# Antibody variants against an Mth938-like domain-containing protein

A cysteine ends the chain of the target, an Mth938-like domain-containing protein, and sits among the loops at one edge of the site considered here. The rest of the site spans strands and helices that mix charged and hydrophobic residues. All structures and binding effects below are computed, not measured, and may be mistaken.

Target: MRIESYEFGRIVIDGREYRNDVIIFEDHVKGDWWRREGHRLQIEDLDEIVEKKPELLIVGTGYSGLMVVPKNVEDYLNSLGIELKAMDTRKAVDLYNKVSGEKRVIAALHLTC

Starting antibody Fv: VH: QVQLVQSGAEVKKPGSSVKVSCKASGYNFFNYYIHWVRQAPGQGLEWMGEILAEYDLIDYNQRFKGRVTITADESTSTAYMELSSLRSEDTAVYYCARAFNMDHYLLDIWGQGTLVTVSS VL: DIVMTQTPLSLSVTPGQPASISCRSSQSLLYMGYDRAVHWYLQKPGQSPQLLIYEVSNRASGVPDRFSGSGSGTDFTLKISRVEAEDVGVYYCMQTFEDPPTFGQGTKLEIK

The two are predicted to dock like this:
């Protein structure tokens, strides 16, 4: 999977456009990533990701980096041996494209603020 | 004993370049963002850019438009900021600072600052 | 770029009296009903800046509880309930709502 472009509220992955939050799995994209609370990530939002047991989860916290990734989410993922990197989505896109061919990576990306 | 120690003051001529170093100790600098912020005499603070050395993720304030280069050397735990085509208005104290956590631009540890004076 | 405008630019306070510093953004910083993208730094004389308040209202480690932050949308405030001699310096607000992060022009606090 390769991210071809990203701007506020719009991402192109392997030639397809998405306008809602996404999860990039190793073999497909989930185009309507919904969270219980839009402004913060919760453990309950991660079941599908944790099931895949990635080496690295990249979380894009929005164009301006405003989505919160709480300490308990970080601790939960670490307890399962999953490395977490959370950053604004522009940086998350760059990281994903750098490492997706080298590690088992999942990216969960918030596309707006 | 987390600290950032910067290189000493420099006097430069217009049109030249300056490279300021920022050596980290007491923590794993490789895993934290390092930011660069400057302060001109009698003026406030201006963000210049950042690096996350672990993944070579670098971002610049567009205001400096190709004049700033930020790098890091893992083997020496040192970040660098180079500013080229210096002008008199680039006279400032240059700070490096560490980000508090991964998803915030919260600068909790600052270097002592490096005065760069640009004069003919 | 988002412009952060501080008022006043200079403040002279009798020890033990309150102080209040305002910071106004050129656009709303509200995100999904929350404001988190405003932070405050103190630069004491001859020192580097230090983080004072983060995410509008949270005190950084070691910051006394006489410091408080509040605000929403475009208007943000730093308050000191009783000014002490060690509080002298220049206070800066900072937005991290969008790139580039930007600072206010600073408010110099002095003791009368």
């Amino acid at each position: 999977m390769r991210i071809e472009s990203y701007e506020f509220g719009r991402i192109v992955i392997d030639g397809r456009e998405y306008r809602n939050d996404v999860i990039i799995f190793e073999d497909h994209v989930k185009g309507d990533w919904w969270r219980r609370e839009g402004h913060r990530l919760q453990i309950e939002d991660l079941d599908e990701i944790v099931e895949k047991k990635p080496e690295l989860l990249i979380v894009g916290t929005g164009y301006s980096g405003l989505m919160v990734v709480p300490k308990n989410v970080e601790d939960y993922l670490n307890s399962l041996g999953i490395e977490l990197k959370a950053m604004d989505t522009r940086k998350a896109v760059d990281l994903y494209n750098k490492v997706s061919g080298e590690k088992r990576v999942i990216a969960a990306l918030h596309l707006t603020c | 004993q987390v600290q950032l120690v910067q290189s000493g003051a420099e006097v430069k001529k217009p049109g030249s370049s300056v490279k300021v170093s920022c050596k980290a100790s007491g923590y794993n600098f490789f895993n934290y963002y390092i930011h660069w912020v400057r302060q001109a005499p009698g003026q406030g603070l201006e963000w210049m850019g950042e690096i996350l050395a672990e993944y070579d993720l670098i971002d610049y304030n567009q205001r400096f438009k190709g004049r700033v280069t930020i790098t890091a050397d893992e083997s020496t735990s040192t970040a660098y900021m180079e500013l080229s085509s210096l002008r008199s208005e680039d006279t400032a104290v240059y700070y490096c600072a560490r980000a508090f956590n991964m998803d915030h631009y919260l600068l909790d540890i600052w270097g002592q600052g490096t005065l760069v004076t640009v004069s003919s | 770029d988002i412009v952060m405008t501080q008022t006043p630019l200079s403040l002279s306070v009798t020890p033990g009296q309150p102080a209040s510093i305002s910071c106004r953004s050129s656009q709303s910083l509200l995100y999904m009903g929350y404001d988190r993208a405003v932070h405050w730094y103190l630069q004491k004389p001859g020192q580097s800046p230090q983080l004072l308040i983060y995410e509008v209202s949270n005190r950084a480690s070691g910051v006394p509880d006489r410091f408080s932050g509040s605000g929403s949308g475009t208007d943000f405030t730093l308050k000191i309930s009783r000014v002490e001699a060690e509080d002298v310096g220049v206070y800066y607000c900072m937005q991290t709502f969008e790139d580039p992060p930007t600072f206010g022009q600073g408010t110099k606090l002095e003791i009368k």

Numbering is sequential along each chain. Each mutant is built on and compared with the baseline, the best design so far.

## CDR-H3 and CDR-L3

Heavy-chain Phe100Tyr with light-chain Glu98Asp is predicted to strengthen binding greatly. The starting Fv has no reliable modelled placement, so old contacts cannot be compared. Tyr100 now lies against target Glu74 and hydrogen bonds to it, as a phenylalanine side chain cannot, while Asp98 only grazes target Ser64 and Arg90. Neither edit is tested alone, and both enter the baseline.

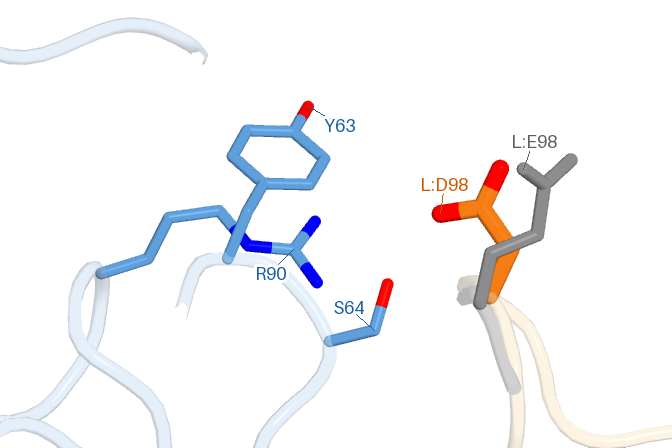
Light-chain Glu98Asp near target Tyr63, Ser64 and Arg90, with the old side chain gray, the new one orange and the target blue. Throughout, dashed lines are the polar contacts of just the one model drawn; the text follows the consensus of the predictions, so the two can differ.

## CDR-H2 and the light-chain loops

Combining heavy-chain Glu54Gly with light-chain Tyr31Gln and Phe97Trp is expected to reduce affinity. Gly54 gives up a salt bridge to target Lys85. Gln31 keeps target Cys113 and adds Phe8, but loses the tyrosine's contacts with His39, Leu66, Met67 and His110. These losses may outweigh Trp97's new backbone hydrogen bonds to target Ser64 and Arg90.

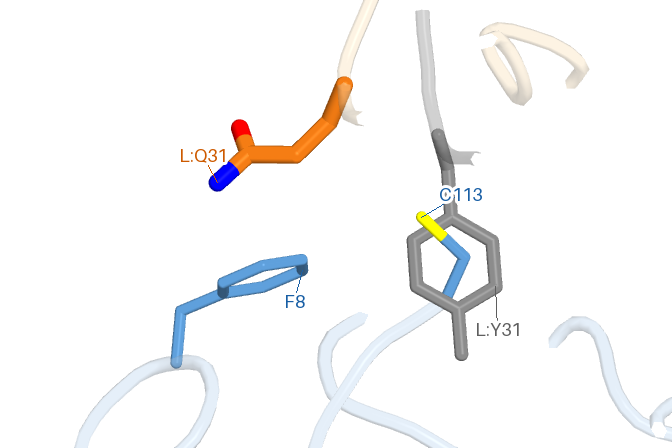
Light-chain Tyr31Gln near target Phe8 and Cys113, with the old binder laid onto the new pose.

With heavy-chain Tyr33Glu, Tyr55Trp and Leu57Lys, predicted affinity decreases sharply. The Fv can no longer be placed with confidence. Tyr55 had rested against target Lys85, Leu95 and Val99, and Leu57 against Met87. Tryptophan may be too bulky there, and lysine may suit this lysine-rich surface poorly.

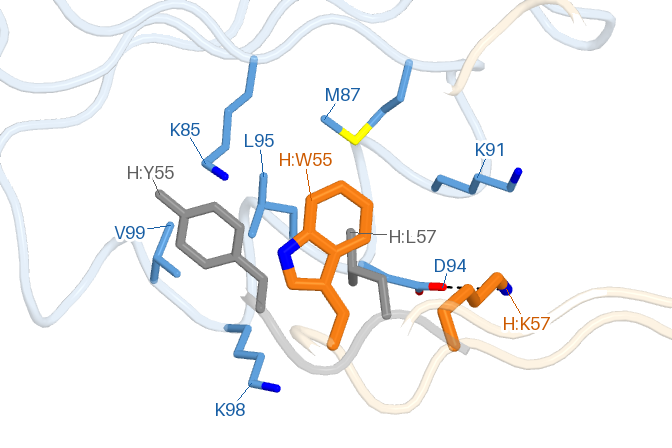
Heavy-chain Tyr55Trp and Leu57Lys near target Lys85, Met87, Leu95 and Val99.

The mutant carrying heavy-chain Tyr33Leu and Leu57Val plus light-chain Phe97Leu is expected to be a weaker binder. Position 33 loses only marginal contacts, Val57 trades target Met87 for Lys91 and Leu95, and Leu97 still meets target Leu66. These shifts do not clearly explain the result.

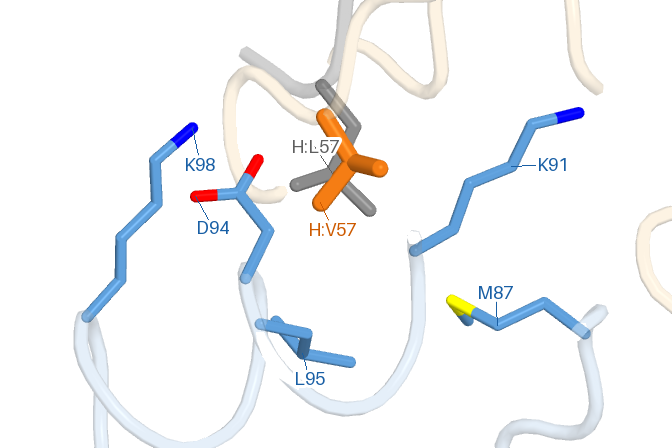
Heavy-chain Leu57Val near target Met87, Lys91 and Leu95.

Heavy-chain Asp56Gly with light-chain Arg36Lys and Asp98Asn is predicted to be deleterious. Gly56 loses a backbone hydrogen bond to target Lys98, while Lys36 retains target Val68 and Asn98 gains a hydrogen bond to target Ser64. Removing two negative charges near target Lys98 and Arg90 may contribute.

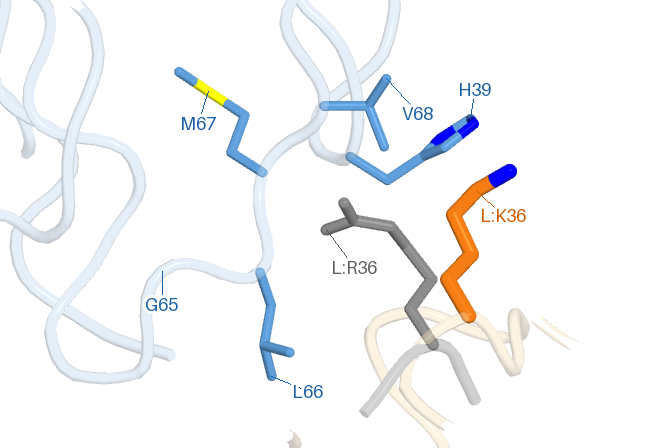
Light-chain Arg36Lys near target Leu66, Met67 and Val68.

## Around the target's Lys85 strand

Together, heavy-chain Phe30Asn and Met102Ile are expected to enhance affinity. Phe30 had no lasting contact, whereas Asn30 makes a backbone hydrogen bond to target Lys85. Ile102 keeps target Val69, Leu84 and Ala86 and adds Lys71 and Glu74. Neighbouring heavy-chain Asn101 gains hydrogen bonds to the target backbone at Leu84 and Ala86, suggesting a better-seated loop. Both edits are carried forward.

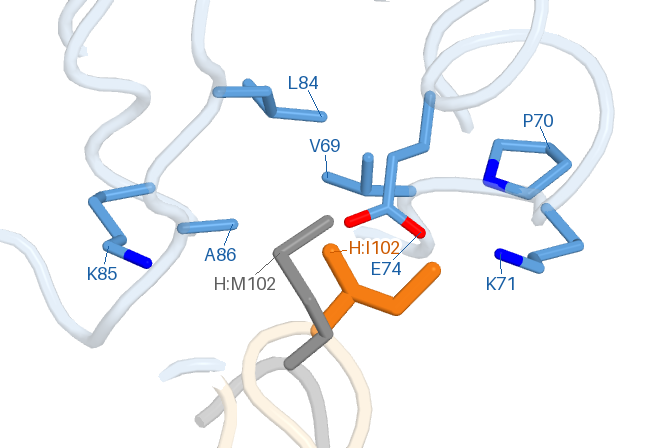
Heavy-chain Met102Ile near target Val69, Lys71, Glu74, Leu84 and Ala86.

When heavy-chain Tyr55Phe joins light-chain Tyr31Ser and Tyr34Ala, predicted affinity increases. Phe55 sheds the tyrosine's hydrogen bonds but stays among target Leu56, Lys85, Leu95, Val99 and Lys103, whose hydrocarbon portions plausibly suit a nonpolar ring. Ser31 retains only target Cys113, and Ala34 adds Leu66 to its His39 contact. The smaller side chains may make room for light-chain Met32, which now reaches target His39 and Cys113. All three edits join the baseline.

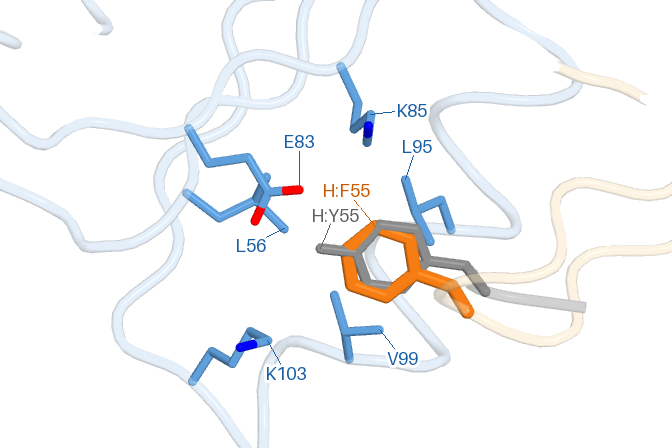
Heavy-chain Tyr55Phe near target Leu56, Lys85, Leu95, Val99 and Lys103.

## CDR-L1 and CDR-H2

Light-chain Ser31Met, Met32Ile and Arg36Phe are predicted to weaken binding greatly. Positions 31 and 32 let go of target Cys113, and the hydrogen bond to His39 disappears. Arg36 had bonded to the backbone of target Leu66 and lain against Val68. Phenylalanine has no side-chain donor and merely brushes Leu66.

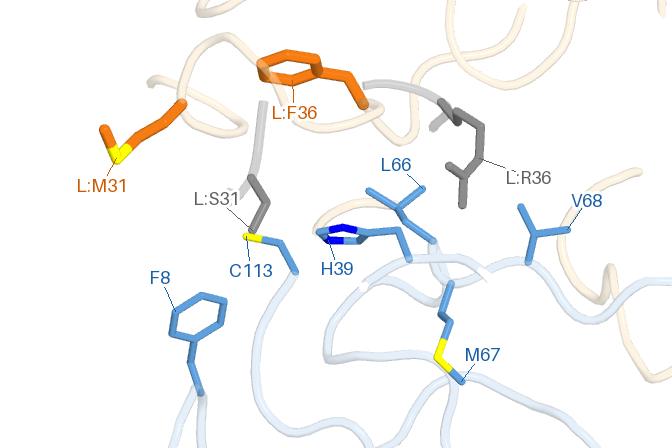
Light-chain Arg36Phe and Ser31Met near target His39, Leu66, Val68 and Cys113.

Pairing heavy-chain Glu50Met and Phe55Asn is predicted to be strongly deleterious, and no dependable binding arrangement emerges. Glu50 had touched the oppositely charged target Lys91. Small, polar asparagine is probably a poor substitute for the ring covering target Leu56, Leu95 and Val99.

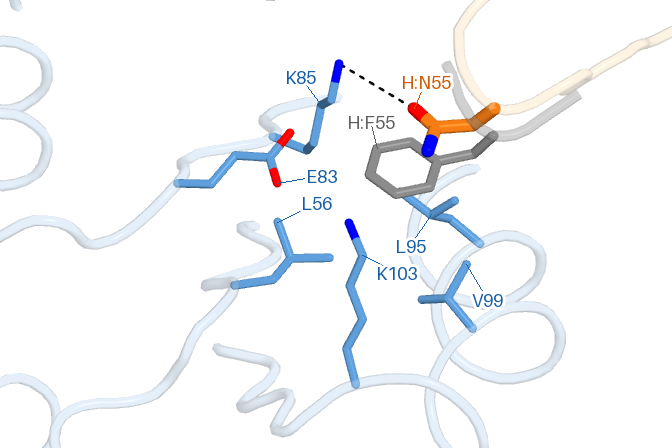
Heavy-chain Phe55Asn near target Leu56, Leu95 and Val99.

For heavy-chain Glu54Tyr with light-chain Ala34Asn, predicted affinity decreases steeply. Tyr54 replaces a like-charge encounter with target Glu83 by a hydrogen bond, but forfeits the Lys85 salt bridge. Asn34 keeps target Leu66 and loses His39. Relieving the repulsion apparently does not compensate.

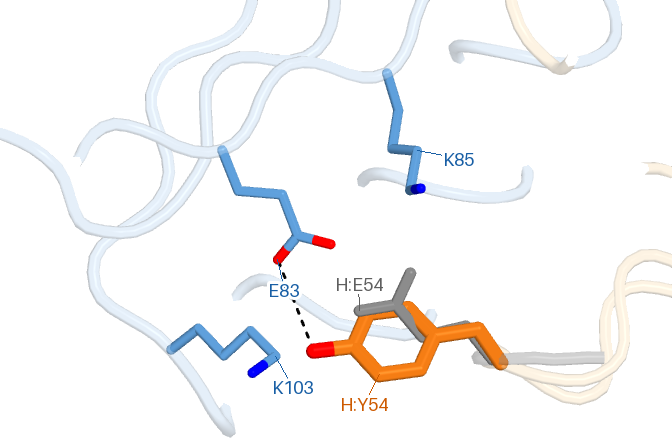
Heavy-chain Glu54Tyr near target Glu83, Lys85 and Lys103.

## CDR-H3 and its surrounding loops

Heavy-chain Phe55Tyr and Asn101Ser with light-chain Phe97Tyr are expected to give a much weaker binder. Tyr55 recovers its hydrogen bonds, and Tyr97 adds a backbone bond to target Arg90. However, Ser101 loses the asparagine's bonds to target Glu74 and the Leu84 and Ala86 backbone, perhaps because it is too short to span them.

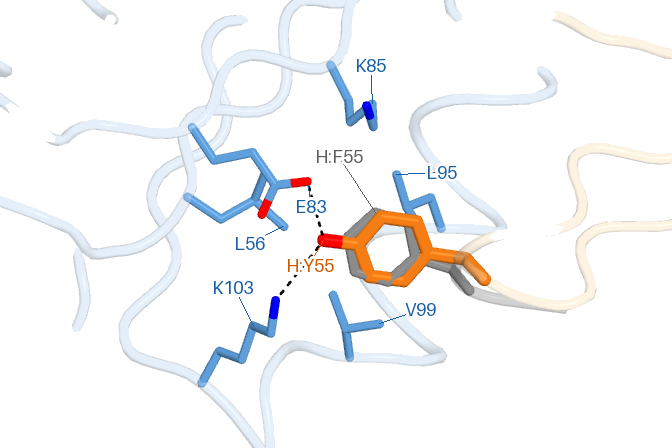
Heavy-chain Phe55Tyr near target Glu83, Lys85, Leu95 and Lys103.

Heavy-chain Asn101Gly plus light-chain Phe97Val is expected to reduce affinity greatly. Val97 preserves the backbone hydrogen bond to target Ser64, but Gly101 holds no stable contact. Heavy-chain Asn30 and Tyr100 also lose their hydrogen bonds, which suggests that Asn101 helps position other residues.

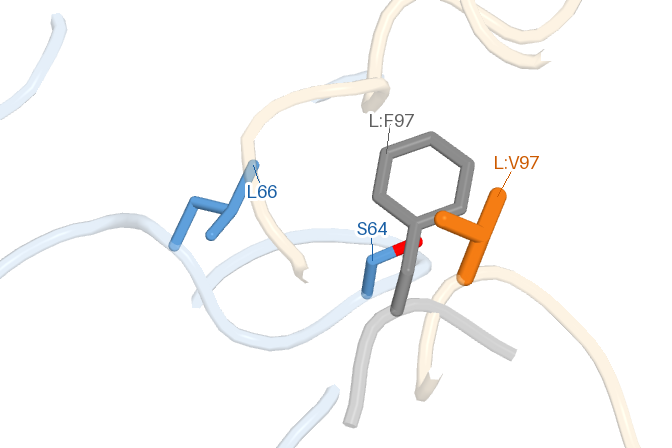
Light-chain Phe97Val near target Ser64 and Leu66.

With heavy-chain Asn101Gly and Ile102Val alongside light-chain Arg36Gly, binding is predicted to weaken severely. The Asn101 network again disappears, the shorter Val102 loses target Val69 and Lys71, and Gly36 drops the bond to the target's Leu66 backbone. The individual costs cannot be separated.

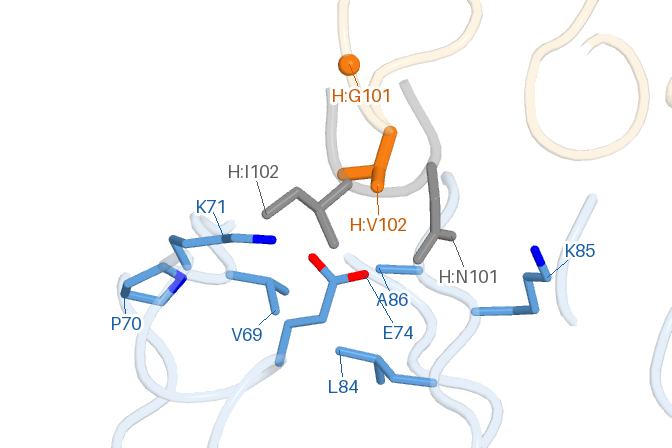
Heavy-chain Ile102Val and Asn101Gly near target Val69, Lys71, Glu74, Leu84 and Ala86.

## The charged contacts

The combination of heavy-chain Glu54Ala and Asp59Lys with light-chain Arg36Leu is predicted to be highly deleterious. Its position on the target is uncertain. The edits remove the salt-bridge partners of target Lys85 and Lys91, along with the donor to Leu66, and Lys59 may also repel Lys91.

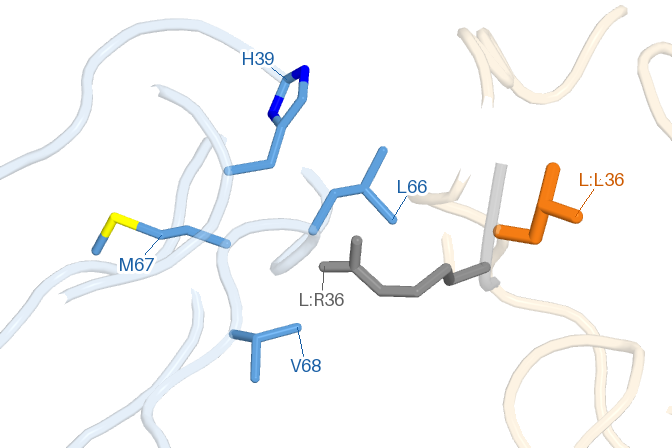
Light-chain Arg36Leu near target Leu66 and Val68, with the mutant laid onto the baseline's pose.

Heavy-chain Glu54Asp with light-chain Asp98Tyr brings a large decrease in predicted affinity. Asp54 preserves the salt bridge to target Lys85. Asp98 pairs with target Arg90 in this baseline, whereas Tyr98 finds no consistent partner. That lost charge pair is a plausible cause, although heavy-chain contacts with target Lys91, Asp94 and Leu95 also fall away.

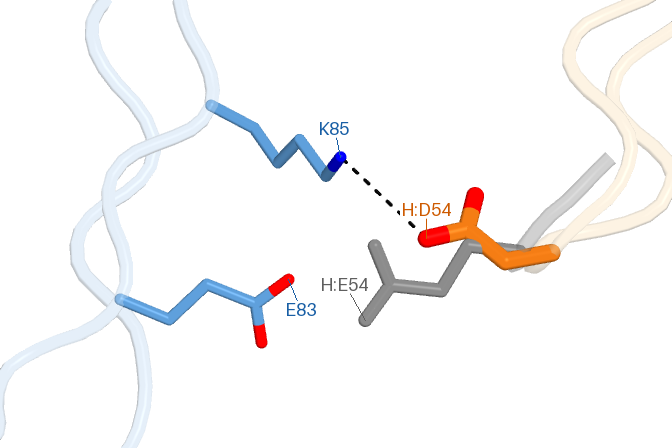
Heavy-chain Glu54Asp near target Glu83 and Lys85.

## The whole interface

The best design carries heavy-chain Phe30Asn, Tyr55Phe, Phe100Tyr and Met102Ile with light-chain Tyr31Ser, Tyr34Ala and Glu98Asp. It has a confidently modelled interface and is expected to be a far stronger binder than the start.

Final Fv: VH: QVQLVQSGAEVKKPGSSVKVSCKASGYNFNNYYIHWVRQAPGQGLEWMGEILAEFDLIDYNQRFKGRVTITADESTSTAYMELSSLRSEDTAVYYCARAYNIDHYLLDIWGQGTLVTVSS VL: DIVMTQTPLSLSVTPGQPASISCRSSQSLLSMGADRAVHWYLQKPGQSPQLLIYEVSNRASGVPDRFSGSGSGTDFTLKISRVEAEDVGVYYCMQTFDDPPTFGQGTKLEIK

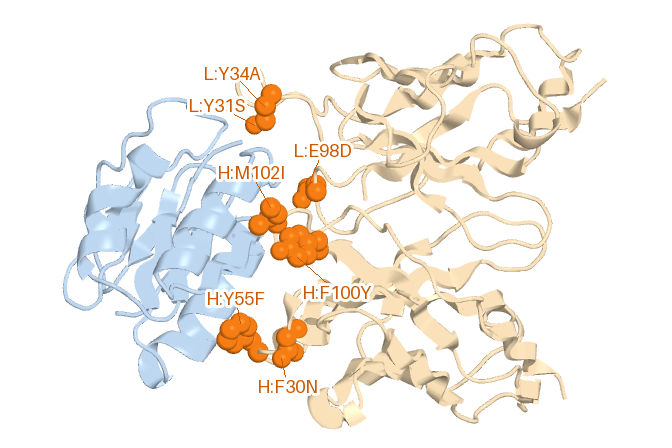
The final complex, with the target pale blue, the binder pale orange and side chains that differ from the start as orange spheres.

Because every mutant combines edits, preferences at single positions are inferences. On the heavy chain, the predictions favor phenylalanine at 55 against the target's Leu56, Leu95 and Val99 patch, and an amide at 101 to bond with the strand backbone. Flanking that amide, they favor Tyr100 facing target Glu74 and hydrophobic Ile102 facing Val69, with Asn30 nearby at Lys85. On the light chain, they favor small residues at 31 and 34 around Met32, and Arg36 at the target's Leu66 backbone.

Acidic side chains are favored at heavy-chain 54 and 59 and light-chain 98, opposite target Lys85, Lys91 and Arg90 respectively. The predictions argue against removing those charges, shrinking heavy-chain Asn101, putting a small polar residue at heavy-chain 55 or replacing light-chain Arg36.